The target is dihydroneopterin aldolase from Gammaproteobacteria, with this sequence: MDSVLVEGLIVNAIIGVFAWEREVEQVLLADLALSWDNRVPGASDDVTNALDYSVVAERVTQVIRSGRFKLLEAAAEAVAADLQSTLGVKSLTLTLRKPGAVATARSVGVRIQRGLPGLSANHGEA

The starting design is a 63-residue helical minibinder: GEYESFEEAEEVHSRDYQIFVEIAENGLSDEELSEFFKMIKKEGIKTLRDAAKALVKFYNEKQ

In silico complex, binder last:
Amino acid sequence: MDSVLVEGLIVNAIIGVFAWEREVEQVLLADLALSWDNRVPGASDDVTNALDYSVVAERVTQVIRSGRFKLLEAAAEAVAADLQSTLGVKSLTLTLRKPGAVATARSVGVRIQRGLPGLSANHGEA
Amino acid sequence: GEYESFEEAEEVHSRDYQIFVEIAENGLSDEELSEFFKMIKKEGIKTLRDAAKALVKFYNEKQ
């Protein structure tokens, strides 16, 4: 399945469980790969059937900022749910990184995969 | 240069985060932290970078 990519998206948001983290915005880094059949917009050169990566970036930013999440896992889950429900994205991979939370690491983060590839036992297909 | 925002942001943010862990979690009382957060709200400080600078200054004045 083809993908639309949003990589290196910077989001300033409240994130974390420390008391000071509830008061101060931190930088989060998001990478997304969203399953989308690019052949239709590729053939037509018409934006109507394309997944608009600007809209994706805007929604990711809004969900993370409005959620004021404690956990990266919760932020990632909310983003995935929003993109699937509002933009018709059936499958996606999201990586959400938090710089500086571990002194000896450049960043820590979570990566989630949501939506089924169609090979799972739950779909009954091969 | 052209990579300044990615690499610099990660390094500076990492330093600022560790400043908060050290001072806010280990160096100040709950009362002092409350005073600090009231001060930065009054001054319009919202980002970790600016807040970390203010916190170091605040901590030094309490010593």

The site on the target includes a short helical stretch bearing Ala19, Trp20, Glu21 and Glu23, flanked by loop residues Phe18, Val24 and Glu25. Strands contribute Gln26, Val27, Leu29 and Arg97, and another loop supplies Pro99, Gly100 and Arg106. The binder lays its first helix across this surface, while its second and third helices approach the target's Trp20 and Val24.

All structures and binding changes here are computed, and none has been checked by measurement. Every substitution is in the binder, and each variant is built from and compared with the best design so far.

Q: Would Glu10Ser hurt how this binder sticks to the target?

A: No, it is predicted to have no real effect. Glu10, in the first helix, lies against the target's Leu29, Pro99 and Arg106, whereas the shorter serine reaches only Pro99. The lost contacts appear to be worth little, and the starting design stays.

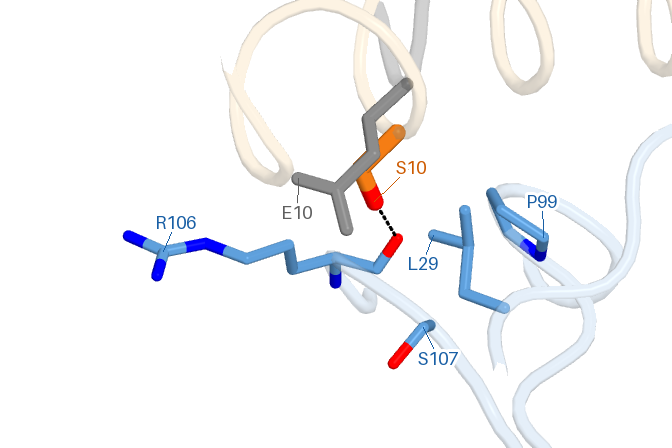
Glu10Ser near the target's Leu29, Pro99 and Arg106, with the old side chain gray, the new one orange and target residues blue. The close-ups each come from a single predicted structure, whose polar contacts are dashed; the discussion ignores those that don't recur across predictions.

Q: Does Phe37Leu weaken or strengthen the binder's grip?

A: It strengthens the predicted grip. Both side chains reach from the second helix to the target's Trp20 and Glu23, and elsewhere the binder's Glu7 gains a salt bridge to the target's Arg106. Leucine may fit more comfortably while staying hydrophobic, though the contacts do not settle the cause. Leu37 is carried forward.

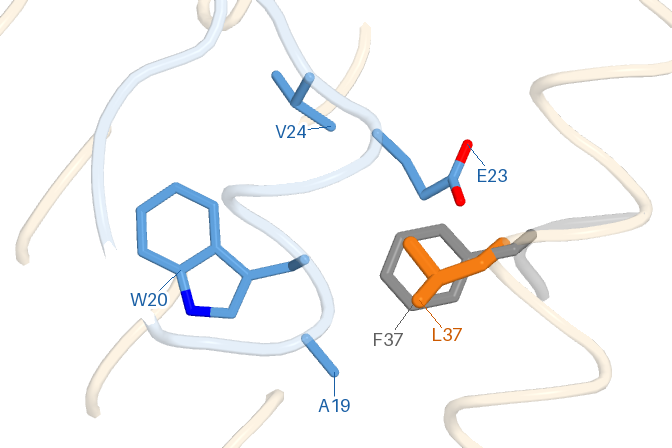
Phe37Leu beside the target's Ala19, Trp20, Glu23 and Val24.

Q: Could Phe20Trp boost binding?

A: No, it is expected to reduce binding. The binder's Phe20, in the first helix, rests on the target's Trp20. With tryptophan in its place, the complex cannot be modelled reliably, so the new contacts are unknown. The larger ring may be too bulky, and Phe20 stays.

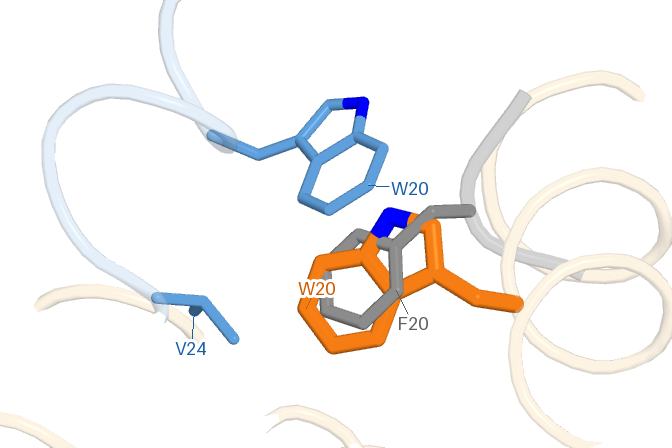
Phe20Trp in the binder, with the target's Trp20 and Val24.

Q: How would you characterise the effect of Ser14Ala?

A: Favourable: predicted binding improves. Ser14, in the first helix, hydrogen-bonds to the backbone of the target's Gly100, while alanine sits against Pro99 instead. The salt bridge from the binder's Glu7 disappears too, so neither polar contact seems essential. Serine's hydroxyl may be an awkward fit against this loop. Ala14 is kept.

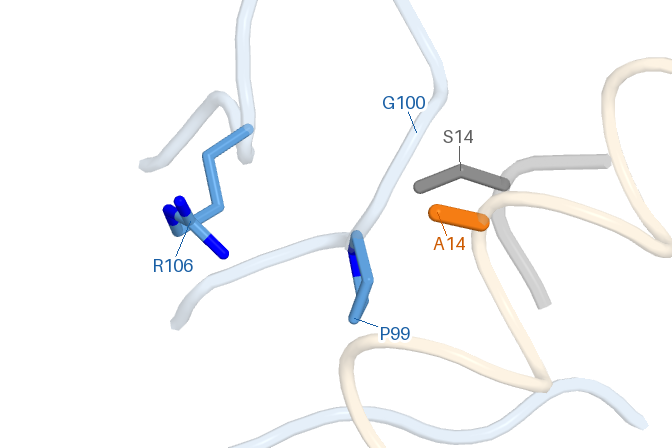
Ser14Ala near the target's Pro99, Gly100 and Arg106.

Q: Would Glu25Leu hurt binding?

A: Yes, it is predicted to hurt. The binder's Glu25, in the first helix, touches the target's Phe18 and hydrogen-bonds to its Trp20. Leucine cannot make that bond and finds no lasting contact, which probably explains the loss despite the aromatic surroundings. Glutamate stays.

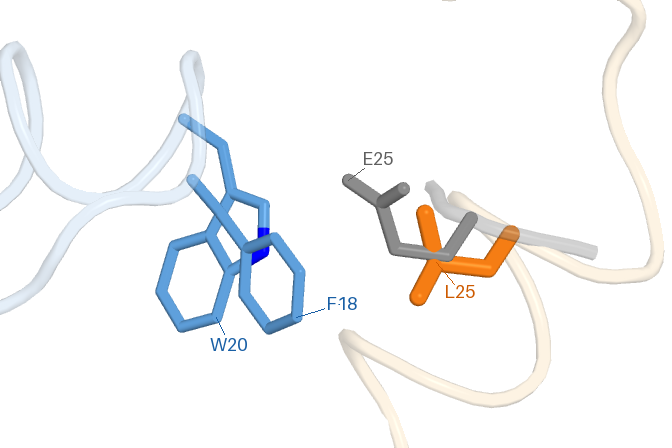
Glu25Leu in the binder, beside the target's Phe18 and Trp20.

Q: Does Ala51Val loosen or tighten the binder's hold?

A: It loosens the modelled hold considerably. Alanine and valine both reach the target's Val24 from the third helix. With valine, however, the binder's Glu25 loses the target's Phe18 and Trp20, and its Leu37 loses Ala19. The branched side chain seems to crowd a tight spot and shift the surrounding interface. Ala51 is retained.

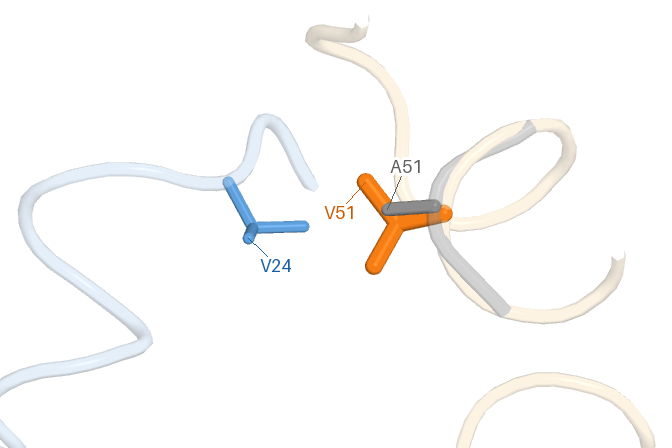
Ala51Val next to the target's Val24.

Q: Could Leu48Thr increase affinity?

A: Yes, predicted affinity rises. Leu48, in the third helix, contacts the target's Trp20 and Val24 and forms a backbone-to-backbone hydrogen bond with the target's Glu25. Threonine gives up the hydrophobic contacts, keeps that bond and adds another to the same residue's backbone. A hydroxyl that satisfies an exposed backbone group may be worth more here than the packing. Thr48 is adopted.

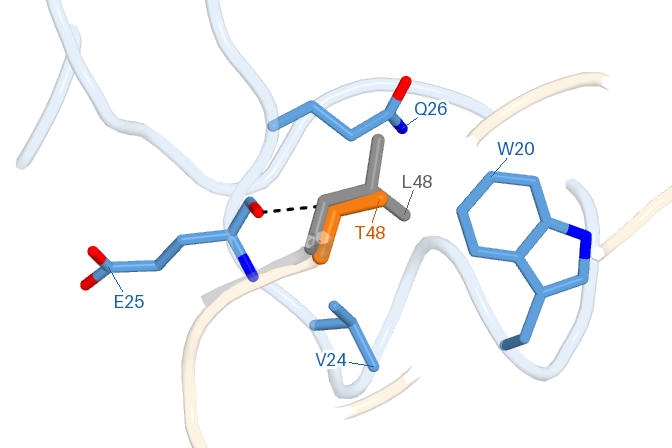
Leu48Thr with the target's Trp20, Val24, Glu25 and Gln26.

Q: What is the effect of His13Gln on binding?

A: Favourable: computed binding improves. Both residues extend from the first helix to the target's Gln26, Val27 and Pro99. Histidine hydrogen-bonds to Gln26, whereas glutamine bonds to the backbone of Val27. Its flexible amide plausibly suits the edge of this strand better than a rigid ring does. Gln13 is carried forward.

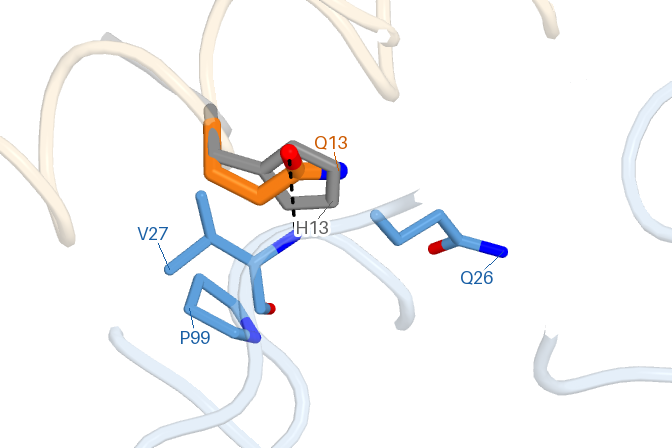
His13Gln beside the target's Gln26, Val27 and Pro99.

Q: Would Phe20Met hurt the binder's attachment?

A: No, it is actually predicted to help. Methionine lies on the target's Trp20 just as phenylalanine does, so the contacts alone do not explain the gain. Given the poorer result with tryptophan, a slim, flexible hydrophobic chain may fit this space better than a ring. Met20 joins the best design so far.

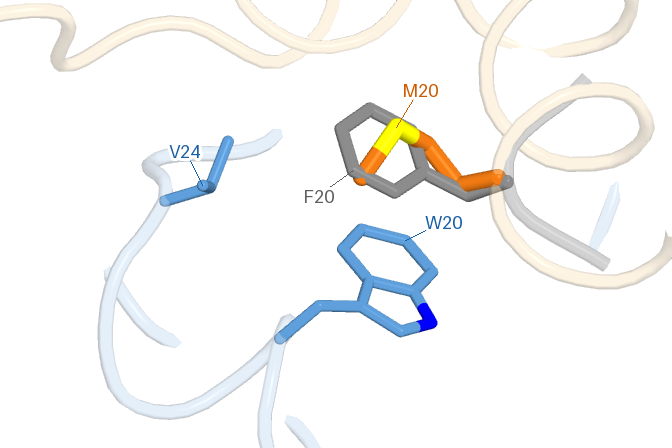
Phe20Met in the binder, with the target's Trp20 and Val24.

Q: Does Lys41Arg weaken or strengthen the grip?

A: Neither, the predicted grip is essentially unchanged. Lys41, in the second helix, now only grazes the target's Glu23, while arginine rests against it and forms a salt bridge. Water may compete for these charges and leave little net benefit. Lys41 stays.

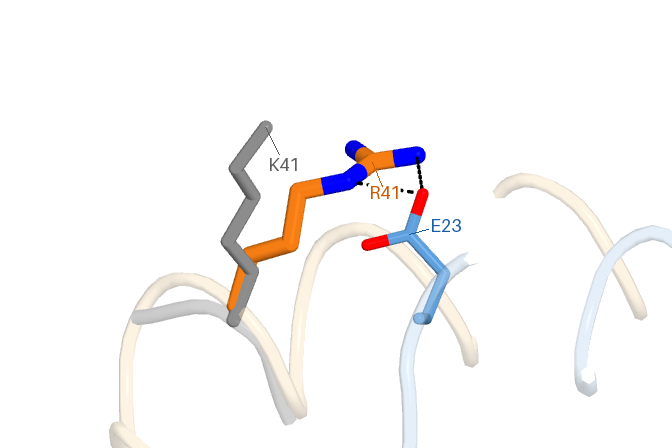
Lys41Arg near the target's Glu23.

Q: Could Glu22Asp boost binding?

A: No, binding is expected to stay level. Neither acid makes a consistent contact with the target from this spot in the first helix, so shortening the side chain has little to disturb. The substitution is not kept.

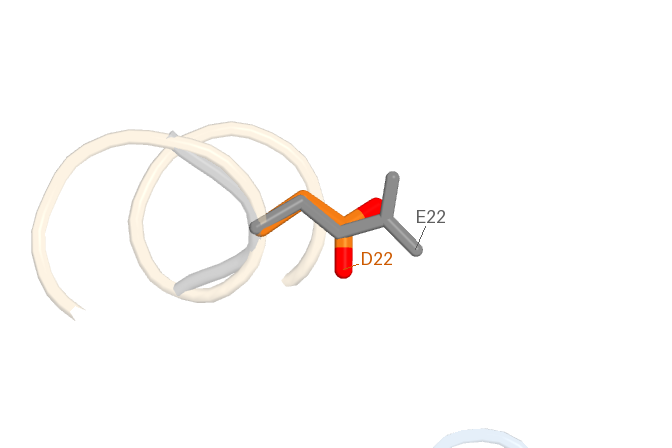
Glu22Asp, with no target residue close enough to be drawn.

Q: How would you describe the effect of Leu37Asp?

A: Strongly unfavourable: predicted binding suffers badly. In the best design so far, Leu37 sits against the target's Ala19 and Trp20, which aspartate hardly reaches. The binder's Glu25 also loses Trp20, and new contacts from its Ile40 and Lys41 to the target's Val24 and Glu23, respectively, do not compensate. A short, charged group probably suits this nonpolar patch poorly. Leu37 remains.

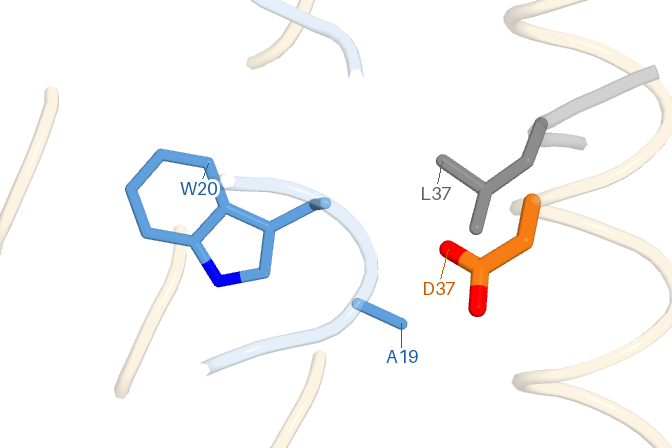
Leu37Asp beside the target's Ala19 and Trp20.

Q: Would Asp16Ser hurt binding?

A: No, the prediction shows no real effect. This position in the first helix has no persistent contact with the target as either aspartate or serine, so its charge appears unimportant to the interface. Asp16 stays.

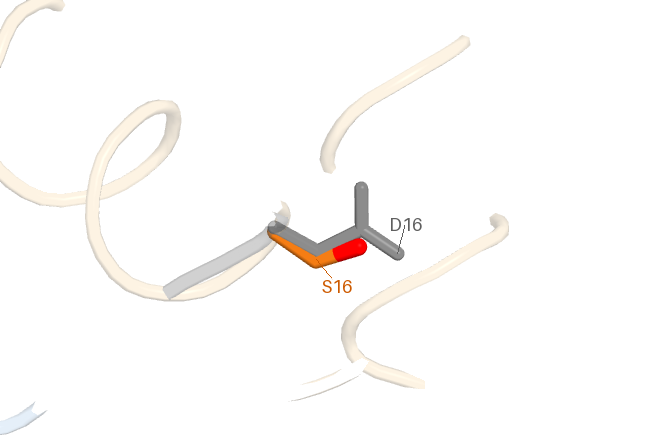
Asp16Ser, with no target residue near enough to show.

Q: Does Leu37Lys loosen or tighten the hold?

A: It loosens the predicted hold greatly. Lysine keeps leucine's contact with the target's Ala19 but loses Trp20. Since both charges fare badly here, the position appears to need a hydrophobic side chain against the tryptophan. Leu37 is again retained.

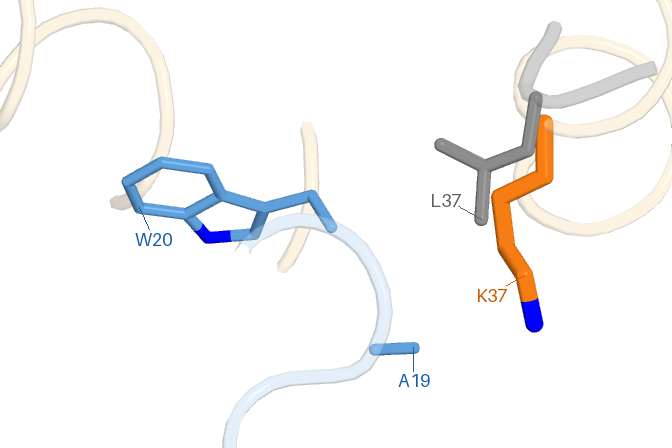
Leu37Lys beside the target's Ala19 and Trp20.

Q: Could Ala14Gly raise affinity?

A: No, computed affinity stays about level. Alanine contacts the target's Pro99, while glycine only brushes Pro99 and Gly100. This suggests that the earlier gain at this position owes more to removing serine's hydroxyl than to packing by alanine's methyl group. Ala14 stays.

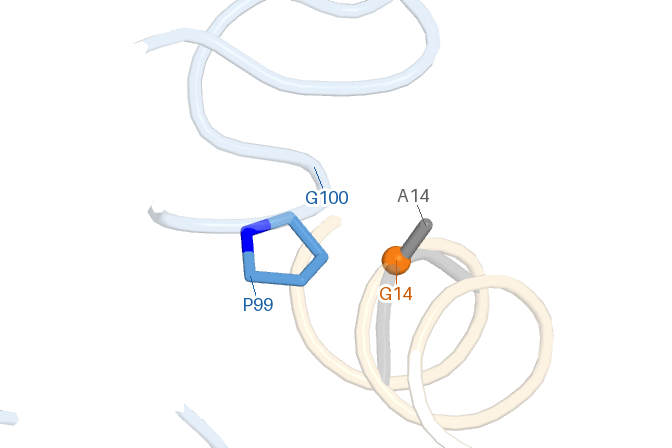
Ala14Gly next to the target's Pro99 and Gly100.

Q: What is the effect of Glu10Gln?

A: Neutral: predicted binding hardly moves. Glu10 now contacts the target's Leu29 and Pro99 and forms a salt bridge with Arg97. Glutamine keeps the first two, loses the bridge and touches Arg106. The charge seems dispensable, but with no gain, Glu10 remains.

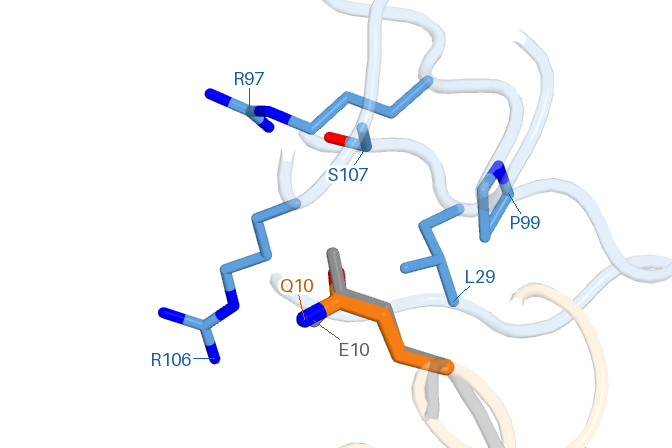
Glu10Gln among the target's Leu29, Arg97, Pro99 and Arg106.

Q: Would Ala9Arg hurt how the binder sticks?

A: No, it is expected to make little difference. Ala9, in the first helix, skims the target's Ile10 and Val27. Arginine makes fuller contact with Ile10, but the binder's Phe6 loses the target's Gly8 and Leu29. These changes may cancel, or both may be minor. Ala9 stays.

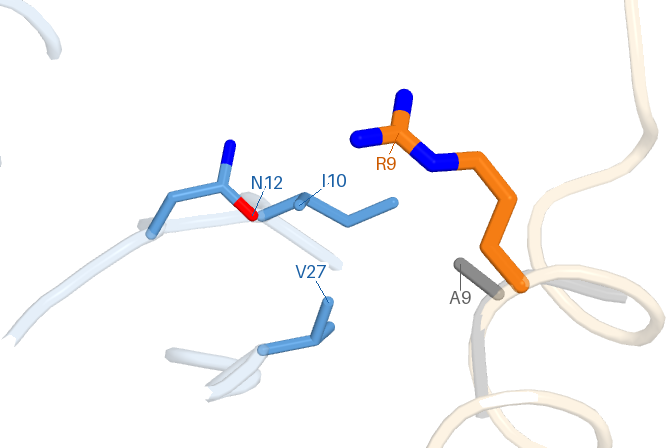
Ala9Arg near the target's Ile10, Asn12 and Val27.

Q: Does Glu10Asp weaken or strengthen the grip?

A: Neither, the modelled grip is much the same. The shorter acid still touches the target's Leu29 but loses Pro99 and the salt bridge to Arg97. As with serine and glutamine, the position looks tolerant, and Glu10 stays.

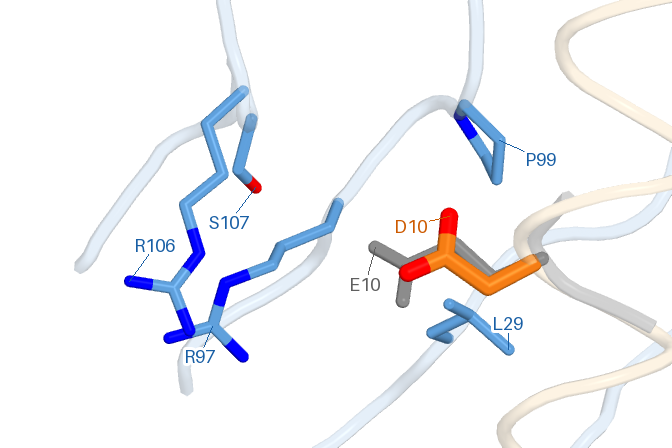
Glu10Asp among the target's Leu29, Arg97, Pro99 and Arg106.

The best design overall carries His13Gln, Ser14Ala, Phe20Met, Phe37Leu and Leu48Thr. It is predicted to bind far better than the starting design, and its interface is modelled with confidence.

Its sequence is: GEYESFEEAEEVQARDYQIMVEIAENGLSDEELSEFLKMIKKEGIKTTRDAAKALVKFYNEKQ

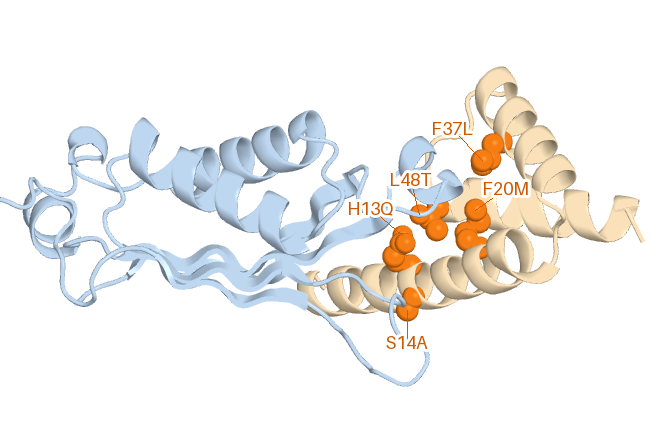
The whole final complex, with the target pale blue, the binder pale orange and side chains that differ from the start as orange spheres.

For this target, the predictions favour a close fit around its Trp20 and Val24, using hydrophobic side chains of modest size. In the binder, that means methionine at 20, leucine at 37 and a small alanine at 51. Binder position 25 does better with glutamate than leucine beside the target's Phe18 and Trp20.

They also favour hydrogen bonds to the target's backbone from binder Gln13, which reaches Val27, and binder Thr48, which reaches Glu25. Binder position 14 suits alanine or glycine beside the target's Pro99. The binder's Tyr17 spans the target's Trp20, Glu21, Gln26 and the loop around Gly100, while its Gln18 and Lys46 bond to the backbones of the target's Gly100 and Glu25, respectively. These three look important but are never substituted.

Binder positions 9, 10, 16, 22 and 41 tolerate the changes tried, and the salt bridges at 10 and 41 bring little predicted benefit. The predictions argue against tryptophan at binder position 20 and leucine at 25, and most strongly against extra bulk at 51 or a charge of either sign at 37.